The starting design was a 91-residue minibinder against D-aminoacyl-tRNA deacylase from Staphylococcus aureus. All structures and binding effects below were predicted by models, and none was measured experimentally.

Target sequence: MKVVVQRVKEASVTNDTLNNQIKKGYCLLVGIGQNSTEQDADVIAKKIANARLFEDDNNKLNFNIQQMNGEILSVSQFTLYADVKKGNRPGFSNSKNPDQAVKIYEYFNDALRAYGLTVKTGEFGTHMNVSINNDGPVTIIYESQDGKIQ

Starting design: GDYAAMFAAVRAFLKAYIEFLAEVYEAVRNGDEPGYVEERSKKIETKYTVDGKTETEIFNAKFRGRKNGGDDDDEFDEDIQEFRDALEEDN

The two are predicted to dock like this:
């Protein structure tokens, strides 16, 4: 499981029917792999929630997103695939891997929410416009395998 | 299996986005002075084939970044290298 974390002044996701916006916080690009687990999601969610990526009064990175009342915009490609699968298509009967990936993504977002964070997601059609006003820039890439940060 | 192509498409999306970040960080690094604002856009198409039907997701990102005060070309070079290393892990 790999997550690209970008500190933002603001970010938004838009399409014909969707307009979700955050102010200060993180924009997350979430990659769920075939072997990703709920333990991977828990470990990365904990890293994100506790990461000290915001400056204090001495310009040191000492504050986490909770202390800043920051918000999360979470983006993943599996959102579109999940909608197709939930349409009761015959091809879904024999495998848990796509269902597991969607469940792990949803679990990850809920794990972040359990820290008291607001998490907004895209709802994707054929077009998704993401506007990212980076702060810094500050970017961190978290990866976990078998519940262990890499 | 049948789902391997779907996970490959997710990896390809992250790879394309990290490549875009590396390009933007290089542009910010090469900016004239503190307060330089770099603005770039990237269109990433991701295609899935499910039961013989191809779905297309379009991700339009607008990145806006500026060089913080400091002498930190080496820090940008380290971040750029971290992005390139992350791209190689998926192989």
């Amino acid at each position: 499981m790999k997550v690209v974390v970008q500190r933002v002044k603001e970010a938004s996701v838009t399409n014909d029917t969707l307009n979700n916006q955050i102010k200060k916080g993180y924009c997350l690009l979430v990659g769920i792999g075939q072997n990703s687990t709920e333990q991977d999601a828990d470990v990365i969610a904990k890293k994100i929630a506790n990461a000290r990526l915001f400056e204090d009064d001495n310009n040191k990175l000492n504050f986490n997103i909770q202390q800043m009342n920051g918000e999360i915009l979470s983006v993943s490609q599996f959102t579109l695939y999940a909608d197709v699968k939930k349409g009761n298509r015959p091809g879904f009967s024999n495998s848990k891997n796509p269902d597991q990936a969607v469940k792990i993504y949803e679990y990850f977002n809920d794990a972040l929410r359990a820290y008291g964070l607001t998490v907004k997601t895209g709802e994707f059609g054929t077009h998704m416009n993401v506007s990212i006003n980076n702060d810094g820039p500050v970017t961190i890439i978290y990866e976990s395998q078998d519940g262990k940060i890499q | 299996g049948d789902y391997a192509a779907m996970f490959a498409a997710v990896r390809a999306f992250l790879k394309a986005y990290i490549e875009f970040l590396a390009e933007v960080y290089e542009a910010v690094r090469n900016g004239d002075e503190p307060g330089y604002v770099e603005e770039r856009s990237k269109k990433i198409e991701t295609k899935y084939t499910v039961d013989g039907k191809t779905e297309t997701e379009i991700f339009n990102a607008k990145f806006r970044g500026r060089k913080n005060g400091g002498d930190d070309d080496d820090e940008f070079d380290e971040d750029i290298q971290e992005f390139r290393d992350a791209l190689e892990e998926d192989n």

The binder's first helix laid Phe7 and Val10 against target Phe78, and Phe13 and Tyr17 against target Leu29. Its second strand paired with the target backbone from Thr126 to Asn134, and its second helix rested Phe83 on target Thr139 and Ile141. Each mutant was built from and ranked against the reference, the best design so far. Edits always refer to the binder.

## Mutant 1

Y3F+N60E+F63L made the modelled interaction slightly weaker. Phe3, in the first helix, kept target Ser95 and Pro98 and added Phe92. In the second strand, Glu60 hydrogen-bonded to target His127 instead of Asn129, and the smaller Leu63 left target Asn134 and Pro137 for Ile132. No edit could be singled out, and none was kept.

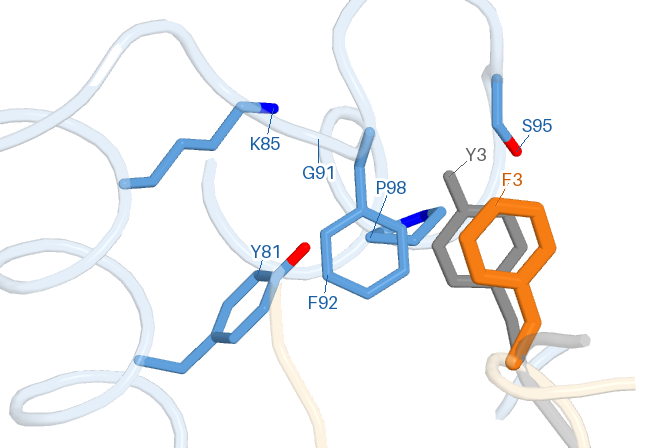
Y3F near target Phe92, Ser95 and Pro98, with the old side chain gray, the new one orange and target residues blue. Dashes in these pictures mark polar contacts in a single prediction; the text follows the consensus of the predictions, so the two can differ.

## Mutant 2

With D51N+D79Y+E82S, the modelled interaction grew stronger, and this mutant became the reference. Asp79 in the second helix had lacked a lasting partner, whereas Tyr79 lay against target Val138 and Thr139. Positions 51 and 82 stayed unengaged, so the ring's coverage of the target strand was the likeliest cause, though it was not isolated.

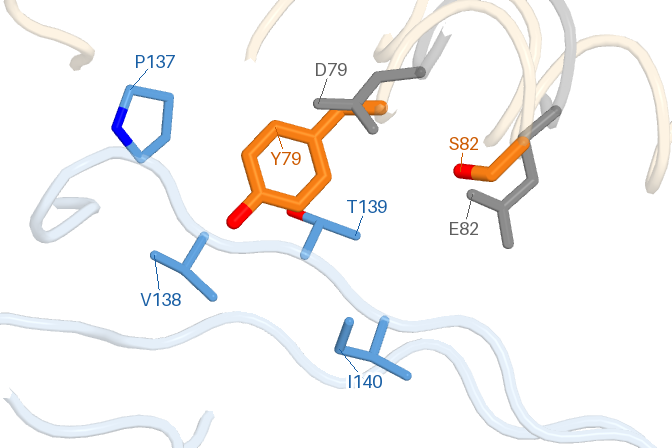
D79Y and E82S, with target Val138 and Thr139.

## Mutant 3

Y3L+N60L+K62V gave a far weaker modelled interaction and was discarded. Leu3 lost the tyrosine's hydrogen bond to target Ser95, and Leu60 lost the asparagine's to target Asn129. Backbone pairing survived at binder positions 60 and 62, so the loss of polar side chains may have contributed.

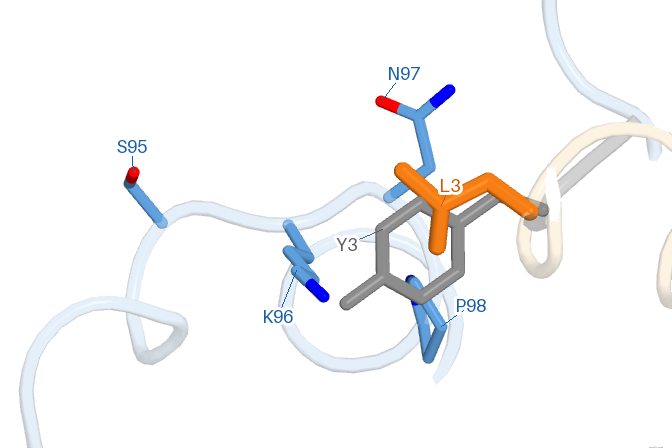
Y3L beside target Ser95, Lys96, Asn97 and Pro98.

## Mutant 4

V10Q+I18L+K62Q left the modelled interaction about the same, and the reference stood. Gln10 added a hydrogen bond to the backbone of target Ile32 and Gln62 to target Ser131, while Leu18 kept target Ile141 but lost Val4. The new bonds may only have repaid the cost of stripping water from the amides.

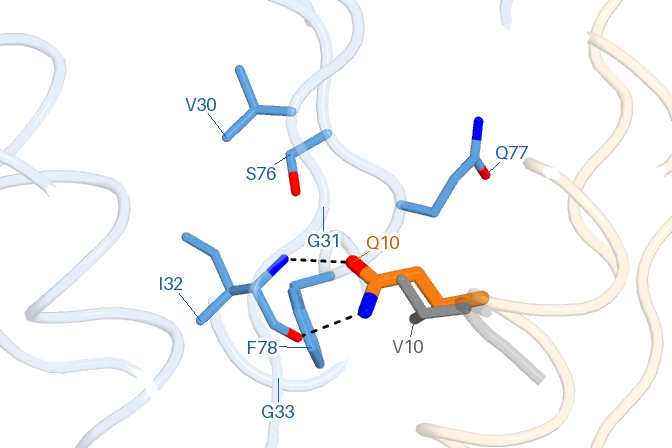
V10Q near target Gly31, Ile32 and Phe78.

## Mutant 5

The modelled interaction changed little with F7Y+E57I+R64S, which was not kept. The binder shifted, and Tyr7 only grazed target Met1 and Gly33, where Phe7 had nestled among Ile32, Phe78 and Ala101. Ile57 moved from target Gln77 to Leu80 and Met128. Ser64 lost its strand pairing but removed a positive charge near target Lys9, so gains and losses perhaps cancelled.

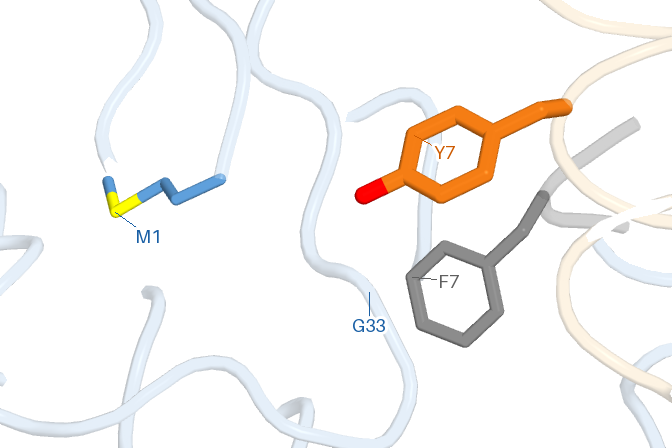
F7Y near target Met1 and Gly33, with the old binder overlaid on the new pose.

## Mutant 6

Y3S+M6F+K62I weakened the modelled interaction greatly and was dropped. The binder could no longer be placed reliably. Tyr3 and Met6 had both touched target Pro98, so shrinking one and enlarging the other may have spoiled that fit, although the strand edit at position 62 could also have mattered.

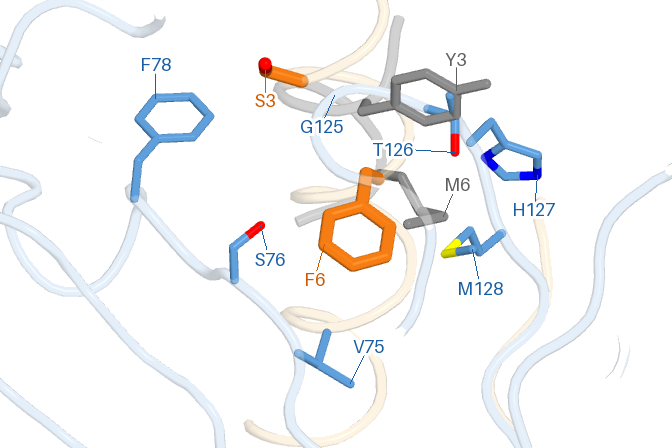
M6F and Y3S with target Phe78 and Met128, the old binder overlaid on the new pose.

## Mutant 7

V24F+T54E+D90N strengthened the modelled interaction and was carried forward. Phe24, in the first helix, reached target Asn134, which the shorter valine had not. Asn90 gave up a salt bridge with target Lys2 but removed a negative charge near Glu143. Position 54 stayed unengaged. Either added packing or reduced repulsion could have been responsible.

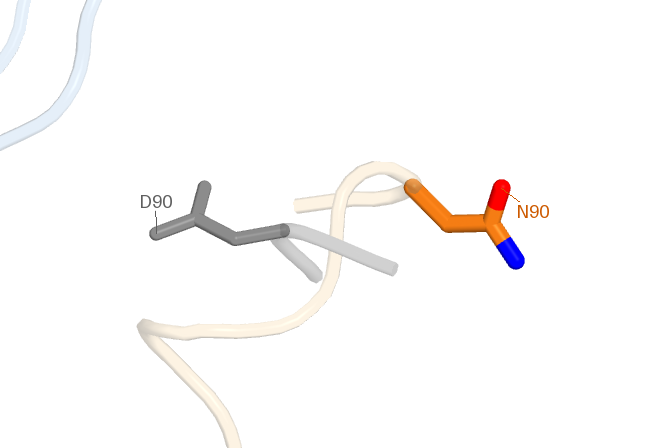
D90N, with the old binder overlaid on the new pose.

## Mutant 8

After F13Y+F24T+Y25F, the modelled interaction was much weaker, and the reference was retained. No dependable binding geometry emerged. These first-helix edits added a hydroxyl to a ring that had faced target Leu29, removed the ring touching target Asn134, and deleted the hydroxyl bonded to target Thr139. Any of these might have been costly.

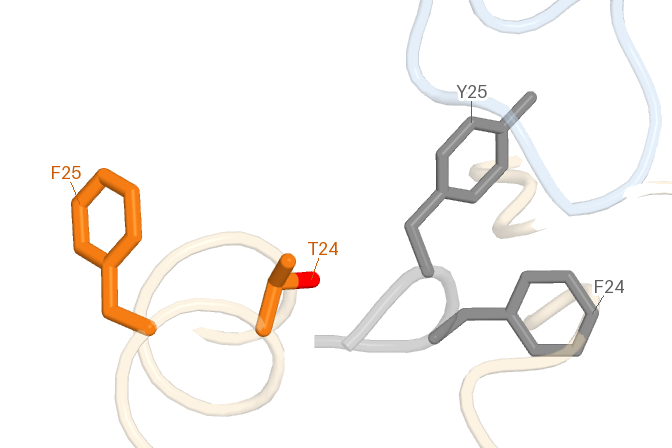
Y25F and F24T, with the old binder superimposed on the new pose.

## Mutant 9

V50K had no clear effect on the modelled interaction and was not adopted. Val50, in the first strand, had only brushed target Asp83. The longer lysine hydrogen-bonded to the backbone of target Tyr81 and lay along Val84 and Lys85, but these contacts brought no evident benefit.

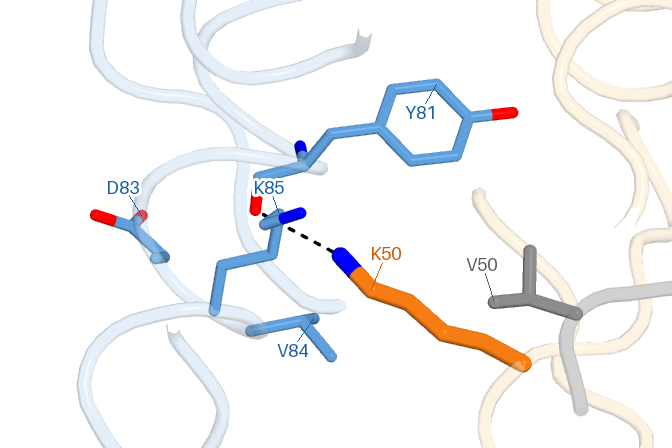
V50K beside target Tyr81, Val84 and Lys85.

## Mutant 10

With E57N, the modelled interaction held roughly steady, and the reference stayed. Glu57 had hydrogen-bonded to target Gln77, whereas the shorter, neutral asparagine touched target Leu80 and Thr126. The glutamate's bond therefore appeared replaceable.

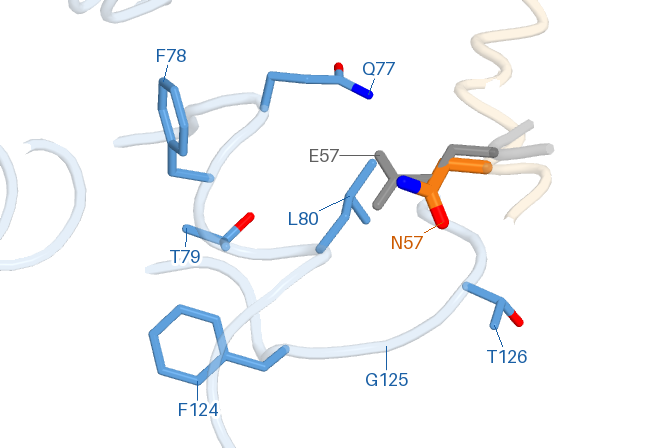
E57N near target Gln77, Leu80 and Thr126.

## Mutant 11

I18L alone produced a stronger modelled interaction and became the reference. Leu18 touched target Val4 and Ile141 more lightly than isoleucine had, so its contacts did not explain the gain. Leucine generally suits a helix better, though no net benefit had appeared alongside the other edits of mutant 4.

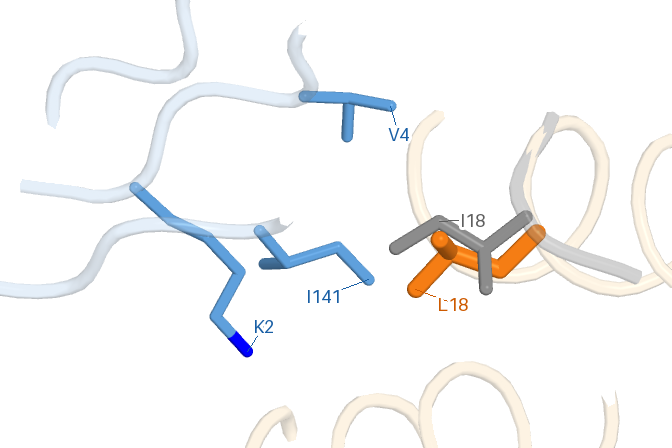
I18L near target Lys2, Val4 and Ile141.

## Mutant 12

V50D+F76M+N90W sharply weakened the modelled interaction and was set aside. The binder's placement became uncertain. Phe76 had rested on target Pro137, while Val50 and Asn90 had only skimmed the target. Loss of that ring could not be separated from the new charge at position 50 or the bulk at 90.

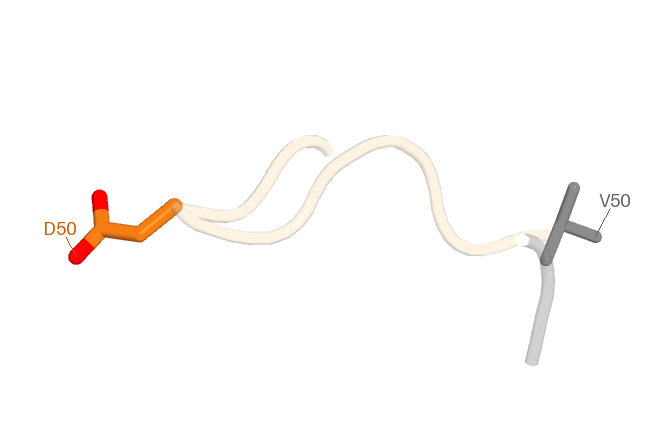
V50D, with the old binder overlaid on the new pose.

## Mutant 13

The modelled interaction got weaker with F76H, so phenylalanine stayed. Phe76, in the second helix, had covered target Pro137, whereas histidine only grazed Gly136 and Pro137. A smaller, more polar ring probably matched the proline's nonpolar face less well.

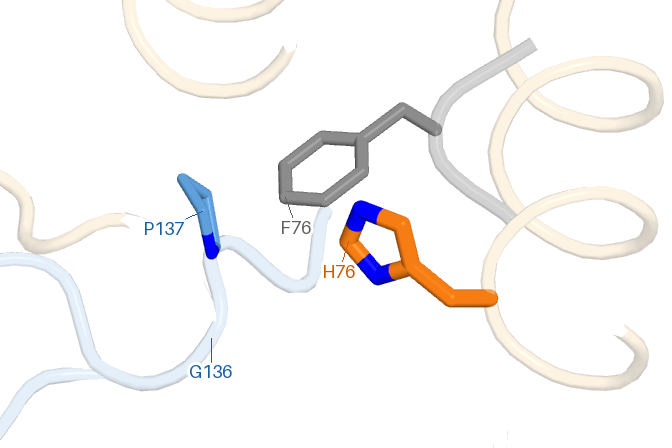
F76H beside target Gly136 and Pro137.

## Mutant 14

F13V+F59L+F63Q left the modelled interaction far weaker and was rejected. The complex had no reliable arrangement. Phe13 and Phe59 had converged on target Leu29, Phe59 also touching Val75, Met128 and Val130, while Phe63 had met target Ile132. Removing these rings together probably hollowed out the hydrophobic centre of the interface.

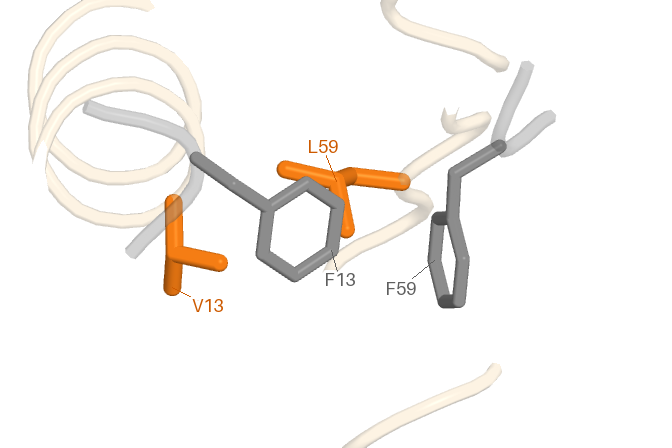
F59L and F13V, with the old binder superimposed on the new pose.

## Mutant 15

For L18I+E55V+F83D, the modelled interaction was much weaker, and no edit was kept. Ile18 regained closer contact with target Val4 and Ile141, and Val55 reached target Val84. Asp83 left target Thr139 and Ile141 for Ile140 and a hydrogen bond to Tyr142. Trading a ring for a charge there was plausibly costly, but reversing I18L probably contributed too.

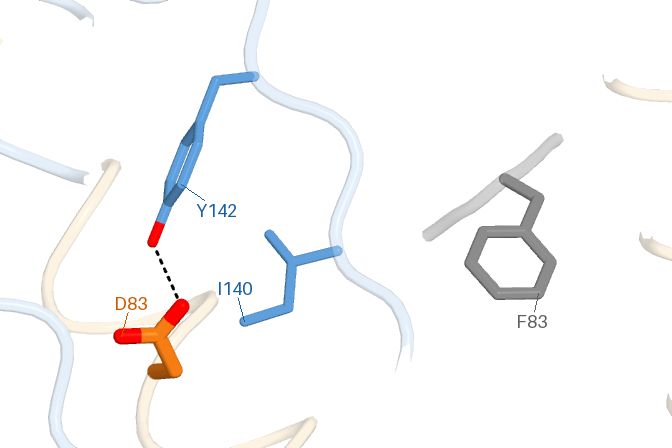
F83D near target Ile140 and Tyr142.

## Mutant 16

N60Q made little difference to the modelled interaction and was not retained. The longer amide lost the hydrogen bond to target Asn129 but still touched it, and backbone pairing with target Met128 and Val130 persisted. That side-chain bond alone thus seemed dispensable, and unlikely to account for mutant 3.

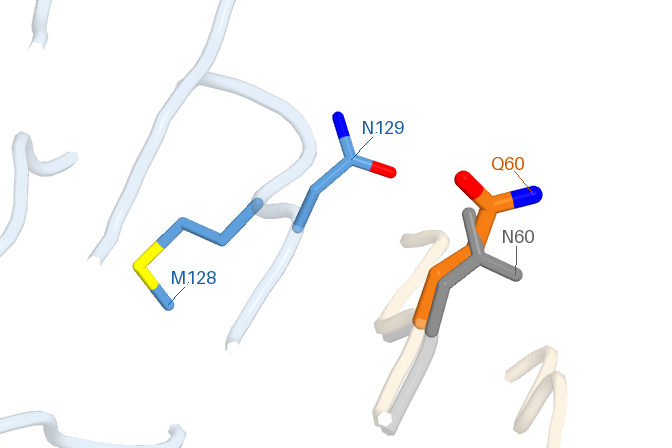
N60Q beside target Met128 and Asn129.

## Mutant 17

E57A left the modelled interaction essentially unchanged, and the reference remained. Alanine gave up contact with target Gln77 and a hydrogen bond to Thr79, touching Leu80 instead. As with asparagine and isoleucine here, the result suggested little need for a particular side chain.

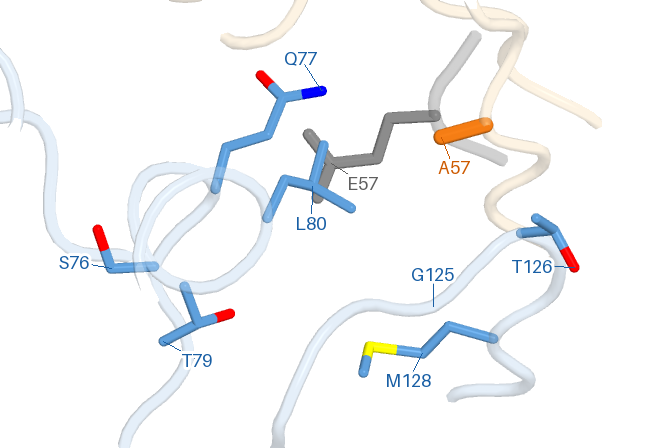
E57A near target Gln77, Thr79 and Leu80.

## Final design and target preferences

Mutant 11 ranked best overall, carrying I18L+V24F+D51N+T54E+D79Y+E82S+D90N. Its modelled interaction was far stronger than the starting design's, and its interface was predicted with confidence.

Final design: GDYAAMFAAVRAFLKAYLEFLAEFYEAVRNGDEPGYVEERSKKIETKYTVNGKEETEIFNAKFRGRKNGGDDDDEFDEYIQSFRDALEENN

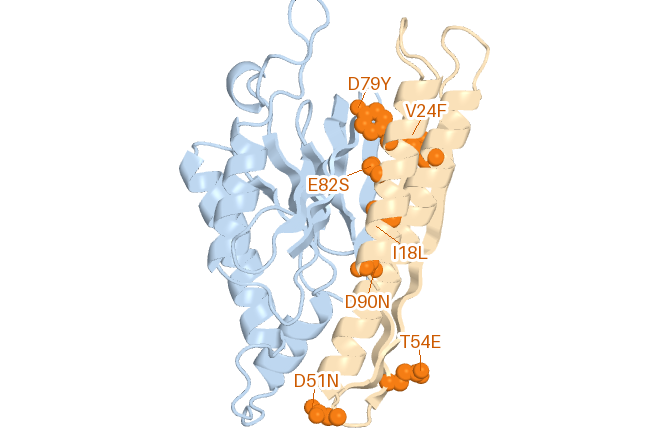
The final complex, with the target pale blue, the binder pale orange and side chains that differ from the start as orange spheres.

The predictions favored a binder that paired its backbone at positions 58, 60, 62 and 64 with target Thr126 to Asn134 and surrounded that strand with large hydrophobic side chains. These included Phe13 and Phe59 around target Leu29, Phe24, Tyr25 and Phe76 around target Pro137, and Tyr79 and Phe83 along target Val138 to Ile141. Binder Tyr17 and Tyr25 supplied hydrogen bonds to target Gln6 and Thr139, respectively. Only the preferences for Leu18 and Phe76 were isolated by single edits; the rest were inferred from contacts and combined edits.

Binder position 57 tolerated varied side chains, 50 accepted lysine and 60 accepted glutamine, all without predicted gain. The predictions argued against histidine at 76 and, in combined edits, against shrinking the central rings, placing a charge at 83, or pairing a nonaromatic residue at 3 with a branched hydrophobic one at 62.